# Engineering a minibinder for a DUF2116 family Zn-ribbon protein

A surface that mixes charged and hydrophobic side chains poses a chemical problem: a binder must cover the nonpolar groups while accommodating the charges beside them. The largely helical site on the DUF2116 family Zn-ribbon domain-containing protein from a Bacteroidales bacterium presented this mixture, with arginines and glutamates set among leucines, isoleucines and methionine. All structures and effects on binding described here were computed rather than measured.

Target sequence: METKRHCKRCGERFVGRSDKIFCCDSCRNDYHNYLRRERNKGMNRVNRILSRNREIIRSLLSRSIESIDTRELSMLAFDFGYFTSMDKRILGRTCYHIYEYCYYYSANGEVHFSLKE

Starting 94-residue minibinder: DDELDYYLGGADPEVRERVAQRVRELYRRNPEFRELMREAYLLLLAAEDDDDDEDEAEQRAYARRQLAVRLLSVLRKEGFSSSEIFLVLRLVFQ

Computed backbone of the complex, before any changes:
């Protein structure tokens, strides 16, 4: 006597053991790939923002621009809410890191960039 | 130039006129600046023809950022202050 089951990915009927959830390996792989993408949605969004910030710093440094007014930086679509880490340096200044780059704020409303050593 | 004055609205009238004069002079004498302004204009026109694919929007945003960085670099070399540069960038990219 055959047991009729429905594939969890495509919905098609198939015949199989009680522990078989997918009609084929392709549907199983597609379903697990979908779940992985859904779990990673928030991380992928944050990674995109960090990548954009990193690209902006790289572009500025490649043109020997080591400091910029915060309003100018905002016009470049830099997102001040996203960085990879922060720490304090000598004199209590907070340094923000975006991977291999770091930046800090100065009293005159500028942001200063450098390549991390 | 009326639009330049409009977008510089809220700034000291003497500052706006000084910035406008410097921008016009730079445009006349600097081929790189002319090319950048033309590229920014073409990018603006391309954005109006909007068939928003997310990938196309990202490519336009990238191009806009690269143009803005190039423009910033030219303006700094020409001795514009940060306040003047901010006003010019605001005018061009809104």
């Amino acid at each position: 006597m055959e047991t009729k089951r429905h594939c969890k990915r495509c919905g098609e009927r198939f015949v199989g053991r009680s522990d078989k959830i997918f009609c084929c390996d392709s549907c199983r792989n597609d379903y697990h790939n979908y779940l992985r993408r859904e779990r990673n949605k928030g991380m992928n969004r944050v990674n995109r923002i960090l990548s954009r910030n990193r690209e902006i710093i790289r572009s500025l440094l490649s043109r020997s621009i080591e400091s910029i007014d915060t309003r100018e930086l905002s016009m470049l679509a830099f997102d001040f809410g996203y960085f990879t880490s922060m720490d304090k340096r000598i004199l209590g200044r907070t340094c923000y890191h975006i991977y291999e780059y770091c930046y800090y704020y100065s009293a005159n409303g500028e942001v200063h960039f450098s390549l991390k050593e | 130039d009326d639009e330049l004055d409009y977008y510089l609205g809220g700034a000291d009238p003497e500052v706006r006129e000084r910035v406008a004069q410097r921008v016009r002079e730079l445009y006349r004498r600097n081929p790189e600046f002319r090319e950048l302004m033309r590229e920014a204009y073409l990018l603006l026109l391309a954005a109006e023809d909007d068939d928003d694919d997310e990938d196309e929007a990202e490519q336009r945003a990238y191009a806009r950022r690269q143009l803005a960085v190039r423009l910033l670099s030219v303006l700094r070399k020409e001795g514009f202050s940060s306040s003047e540069i901010f006003l010019v960038l605001r005018l061009v990219f809104q």

Binder helix 4 supplied most of the starting interface. Its Y62, R65 and Q66 gathered around target E55, while its V69 and L72 lay against a patch including target L60, I65, I68 and L76. Binder helix 5 reached target R71, E72 and M75. Each round modified the current lead, initially the starting design, and was judged against it.

## Round 1: R64F and Q66Y

The helix 4 substitutions R64F and Q66Y were predicted to be deleterious together. Binder position 64 made no lasting contact in either form. Binder Q66 had hydrogen-bonded to target E55 and S59, whereas tyrosine only grazed target R63, and binder R65 lost its salt bridge to target E55. These polar losses probably contributed.

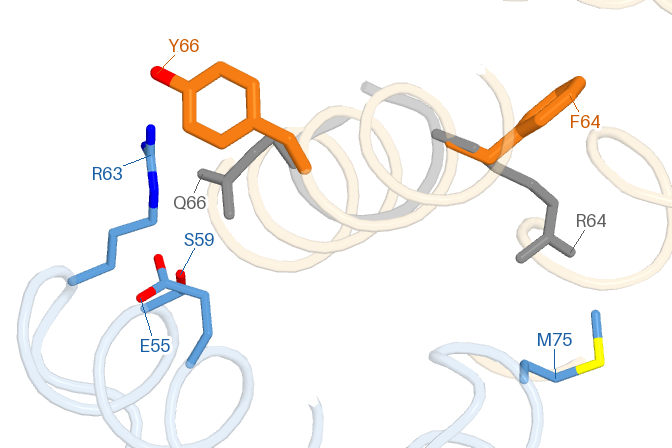
Q66Y and R64F near target E55, S59, R63 and M75, with old side chains gray, new ones orange and target residues blue. Here and below, any dashes link polar atoms that lie close in one sampled model; the text counts only contacts that most of the models share.

## Round 2: R70Y and S82G

Combining R70Y with S82G left predicted affinity about the same. On helix 4, tyrosine replaced a positive charge near target R63 and rested against that residue. On helix 5, glycine gave up a faint contact with target D69. Relieving the apparent repulsion brought no net benefit in this pairing.

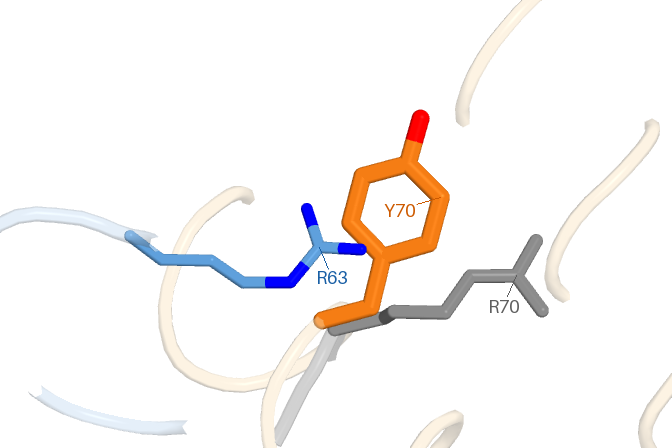
R70Y beside target R63.

## Round 3: E17R and F86Y

With E17R and F86Y, predicted affinity rose, and both entered the current lead. Binder position 17, on helix 2, had no stable target contact. Binder Y86, on helix 5, retained phenylalanine's packing against target R71 and M75, and binder R65 gained contact with target A77. A hydroxylated ring may suit this partly polar patch, but neither substitution was tested alone.

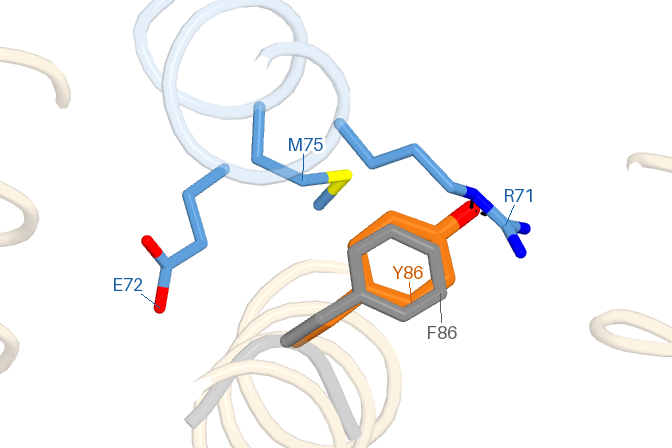
F86Y with target R71, E72 and M75.

## Round 4: R65K and Q66L

The R65K and Q66L variant greatly underperformed in silico. It could not be placed reliably on the target, so its contacts were unknown. Leucine cannot reproduce glutamine's hydrogen bonds to target E55 and S59, and lysine may not have matched arginine's packing across target R52, I56, L76 and A77.

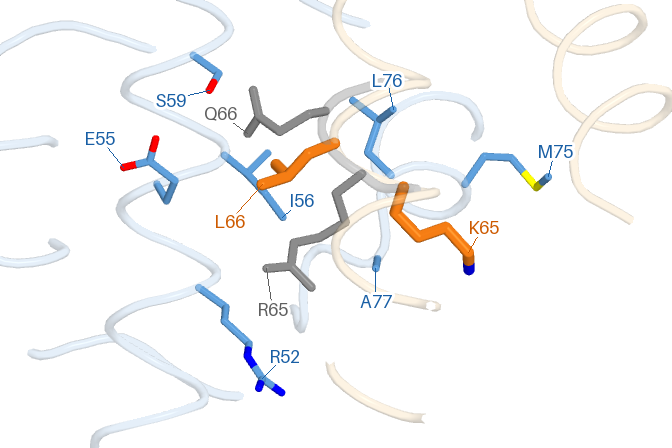
R65K and Q66L amid target R52, E55, I56, S59 and L76.

## Round 5: Q66Y

Introduced alone, Q66Y lowered predicted affinity. As in round 1, the hydrogen bonds to target E55 and S59 gave way to a glancing contact with target R63, and binder R65 lost its salt bridge. In this background, the ring apparently disturbed the polar network and offered little in return.

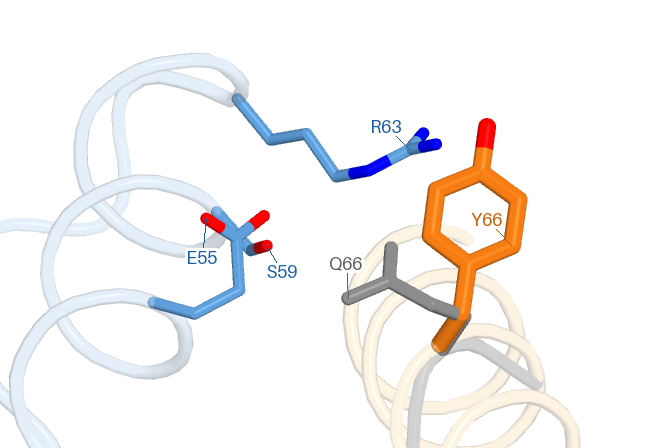
Q66Y near target E55, S59 and R63.

## Round 6: R65M

R65M was predicted to be beneficial and was carried forward. Methionine packed against target E55 and I56, giving up arginine's broader contacts and salt bridge, while binder Q66 lost its hydrogen bond to target E55. However, the arginine had also held a positive charge close to target R52. Removing that repulsion, and the cost of partly burying a charge, plausibly outweighed the losses.

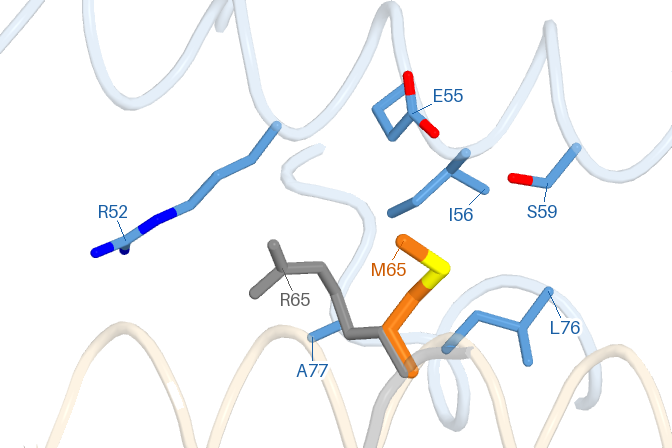
R65M among target R52, E55, I56 and L76.

## Round 7: Y86H

Predicted affinity fell with Y86H. Tyrosine had spanned target R71 and M75, but histidine kept only the methionine contact. The smaller, more polar ring probably covered too little of this patch.

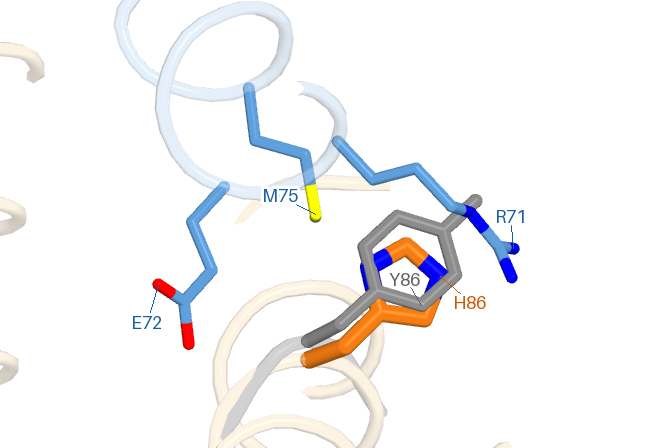
Y86H beside target R71, E72 and M75.

## Round 8: D51G and S82V

Together, D51G and S82V underperformed in silico. Binder position 51 lay in a loop without persistent target contacts. Binder S82 had brushed target D69 and E72, and valine pressed against the aspartate. Shielding a carboxylate with a nonpolar group may have been costly, as may a more flexible loop.

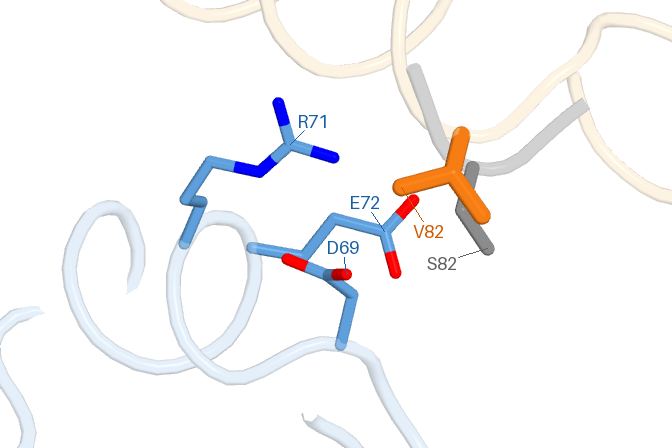
S82V with target D69, R71 and E72.

## Round 9: I85L

The helix 5 substitution I85L was predicted to be deleterious. Both isomers lay against target E72, but binder L72 lost its contact with that glutamate, while binder S73 gained one with target R63. The altered branching may have shifted nearby packing, although the contacts gave no clear explanation.

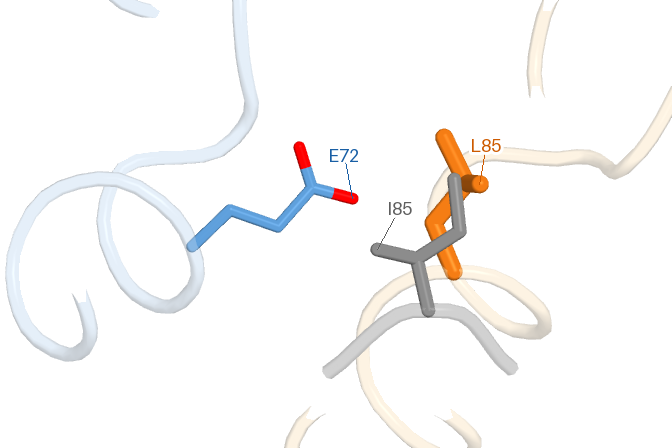
I85L next to target E72.

## Round 10: M65W and A68L

Predicted affinity was lower with M65W and A68L. Tryptophan extended methionine's contacts to target R52, S59 and L76, and leucine met target L76 more fully than alanine had. Meanwhile, binder Y62, Q66 and L72 lost interactions with target E55, S59 and E72, respectively. The added bulk on helix 4 seemingly displaced its neighbors.

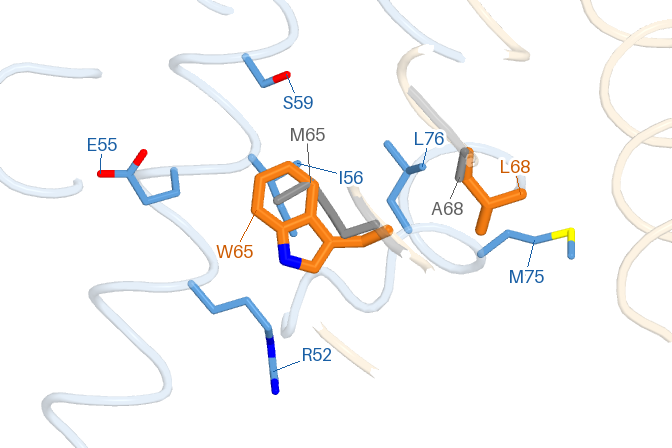
M65W and A68L among target R52, E55, I56, S59 and L76.

## Round 11: Q21G and Y62W

The pair Q21G and Y62W was predicted to be neutral. Binder position 21, on helix 2, stayed out of the interface. Tryptophan kept tyrosine's contact with target E55 and added target S51 and R52, and binder Q66 regained its hydrogen bond to target E55. Farther along helix 4, lost packing against target L60, R63 and I65 may have offset such gains.

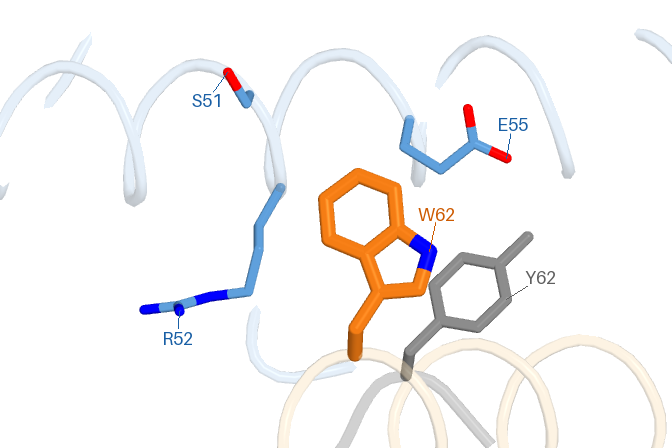
Y62W with target S51, R52 and E55.

## Round 12: R76Y and L89M

R76Y with L89M made little difference to predicted affinity. Binder R76 had hydrogen-bonded to the backbone of target S67 and formed a salt bridge with target E72. Tyrosine instead packed against target I65 and E72 and hydrogen-bonded to the latter, perhaps an even exchange. Binder position 89 contacted target M75 in both forms.

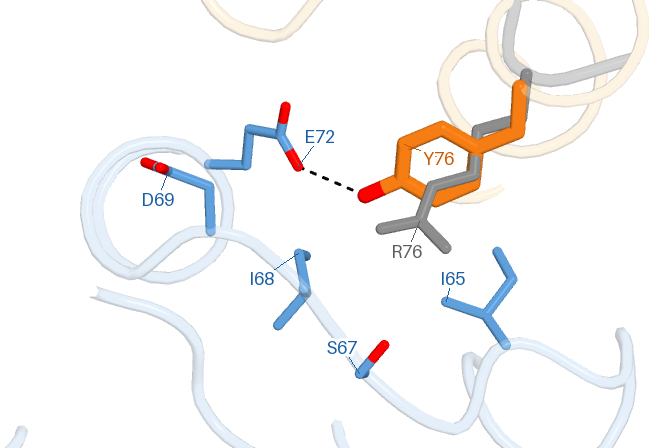
R76Y near target I65, S67 and E72.

## Round 13: E58F and Y86P

The variant carrying E58F and Y86P underperformed in silico. On helix 4, phenylalanine traded a salt bridge with target R52 for packing against target R48. On helix 5, proline touched target R71 and E72 but no longer covered target M75. Proline also lacks the amide hydrogen used in helical hydrogen bonding, so either substitution could have been responsible.

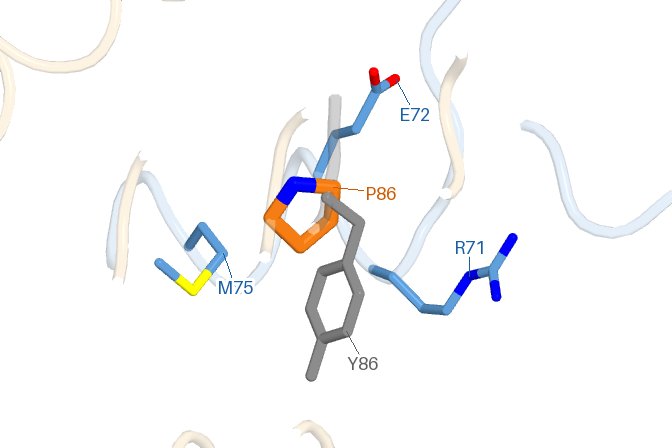
Y86P beside target R71, E72 and M75.

## Round 14: Q66S and L72H

Predicted affinity held roughly steady with Q66S and L72H. Serine lost glutamine's hydrogen bond to target S59. Histidine gave up leucine's contact with target I65, but hydrogen-bonded to target R63 and E72 and lay against target I68 and L76. Its polar interactions may have compensated for the losses.

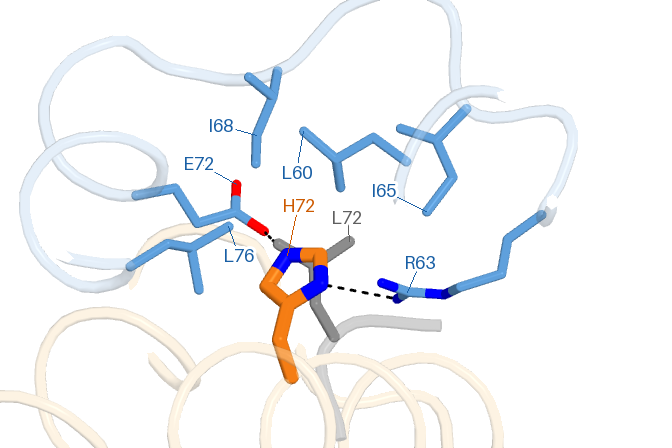
L72H among target R63, I65, I68, E72 and L76.

## Round 15: V69I and S73A

V69I and S73A were jointly predicted to be neutral. Isoleucine preserved valine's contacts with target L60 and L76, though not S59, and alanine, like serine, only skimmed target R63 and I65. The central hydrophobic packing of helix 4 appeared to tolerate the change.

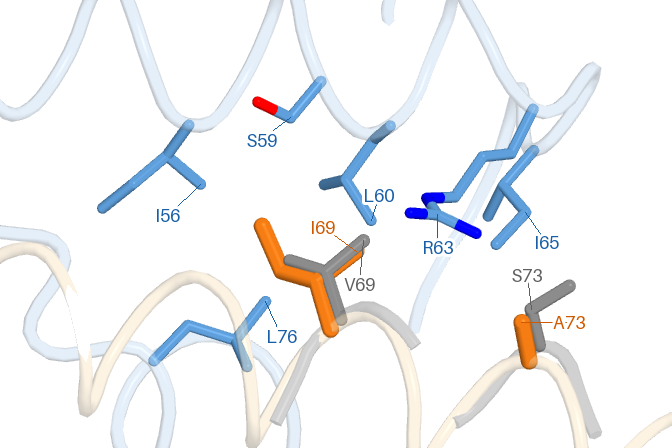
V69I and S73A with target S59, L60, R63, I65 and L76.

## Round 16: L72W and I85V

With L72W and I85V, predicted affinity fell sharply. Tryptophan retained leucine's partners, reached target L60 and hydrogen-bonded to target E72, which binder position 85 still contacted. However, binder V69 lost target S59 and L60, and binder Q66 lost its hydrogen bond. The large ring may have crowded the interface, although round 9 showed that position 85 was also sensitive.

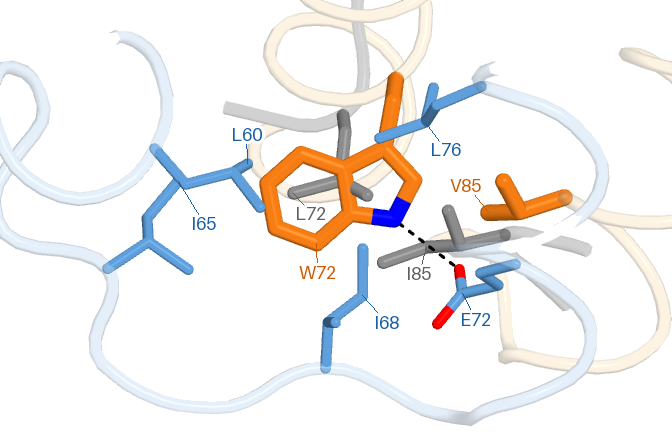
L72W and I85V near target L60, I65, I68 and E72.

## Round 17: S73L and R90I

The S73L and R90I variant roughly matched the current lead in silico. Leucine settled against target R63 and I65, which serine had scarcely reached, while binder R70 lost both its packing and its like-charge approach to target R63. Binder position 90 remained on target M75. The gains and losses apparently balanced.

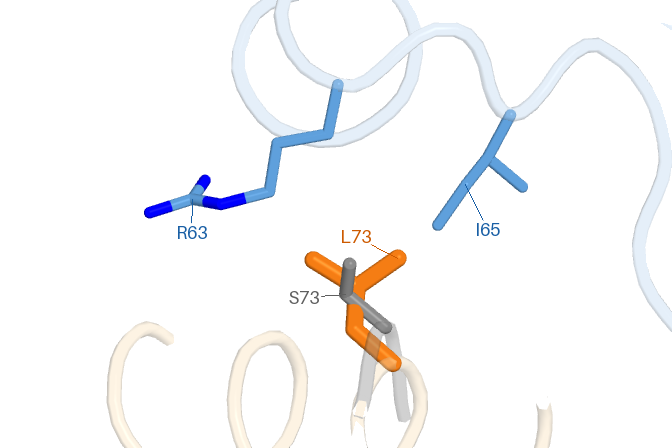
S73L beside target R63 and I65.

## Round 18: M65V and L72E

M65V combined with L72E was predicted to be strongly deleterious. No dependable bound arrangement emerged, leaving the cause uncertain. In the previous geometry, glutamate would have put a negative charge against target I65 and I68 and beside target E72. Valine, shorter and less helix-favoring than methionine, might also have packed poorly against target E55 and I56.

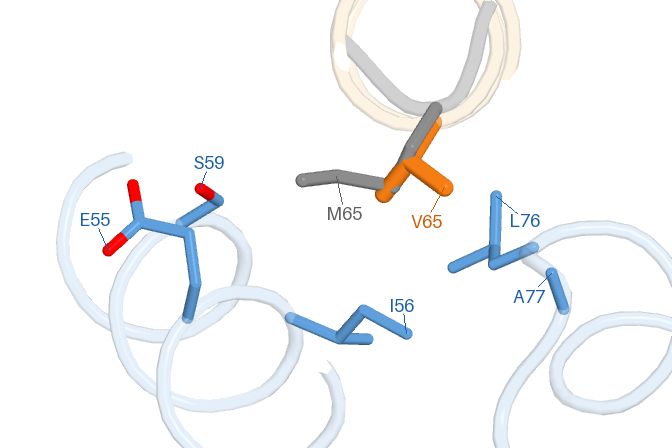
M65V superimposed on the earlier design's pose, with target E55, I56, S59 and L76.

## Round 19: Q66Y and I85S

Q66Y with I85S outperformed the current lead in silico, and both were retained. Where glutamine had hydrogen-bonded to target S59, tyrosine packed against target E55 and S59 and hydrogen-bonded to the glutamate. Serine largely withdrew from target E72, and binder Y62 gained a hydrogen bond to the backbone of target R52.

Tyrosine had been unfavorable in rounds 1 and 5, when the binder carried R65 and I85. Binder M65, S85 or both may have let the ring settle differently, but the separate contributions were not isolated.

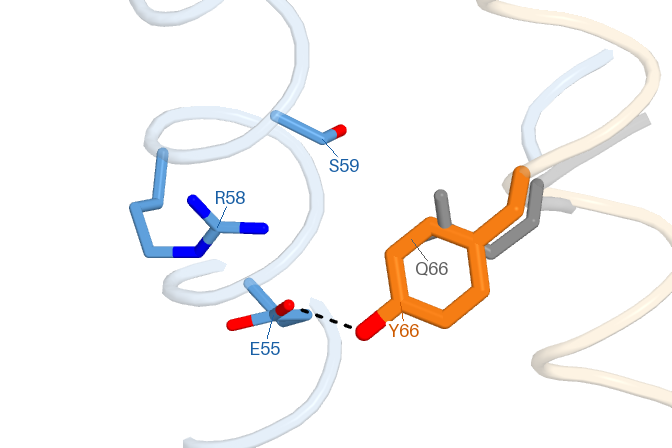
Q66Y with target E55, R58 and S59.

## E17R, R65M, Q66Y, I85S and F86Y together

The best design accumulated the substitutions of rounds 3, 6 and 19, and its predicted affinity was far higher than that of the starting design. Its interface was modelled with confidence.

Final sequence: DDELDYYLGGADPEVRRRVAQRVRELYRRNPEFRELMREAYLLLLAAEDDDDDEDEAEQRAYARMYLAVRLLSVLRKEGFSSSESYLVLRLVFQ

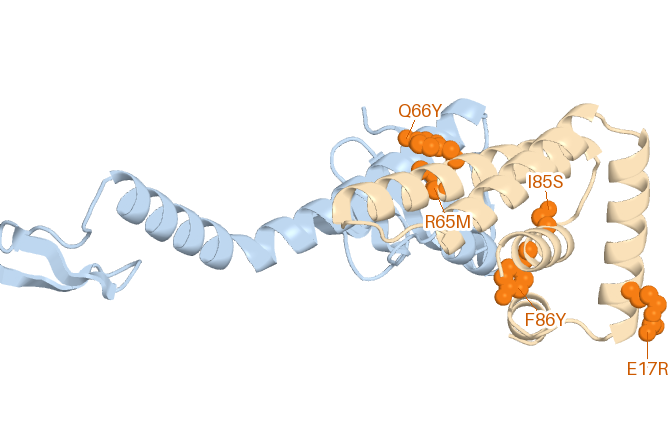
The whole final complex, with the target pale blue, the binder pale orange and side chains that differ from the start as orange spheres.

On binder helix 4, the predictions favored an uncharged, flexible methionine at position 65, against target E55 and I56. Aromatic residues flanked it: tyrosine or tryptophan at 62, and tyrosine at 66 when accompanied by binder M65 and S85. Valine or isoleucine at 69 covered target L60 and L76, and leucine at 72 covered target I65 and I68, with histidine tolerated in one pairing. Position 76 accepted arginine or tyrosine as a polar partner for target E72.

On binder helix 5, the predictions favored tyrosine at 86, spanning target R71 and M75, with binder L89 and R90 also covering the methionine. They disfavored histidine at 86 and leucine at 85. Evidence from paired substitutions also argued against tryptophan at 65 or 72, glutamate at 72, valine at 82, proline at 86, and R65K with Q66L. Overall, predicted affinity seemed to depend less on adding contacts than on suiting the local charge and leaving room for neighboring side chains.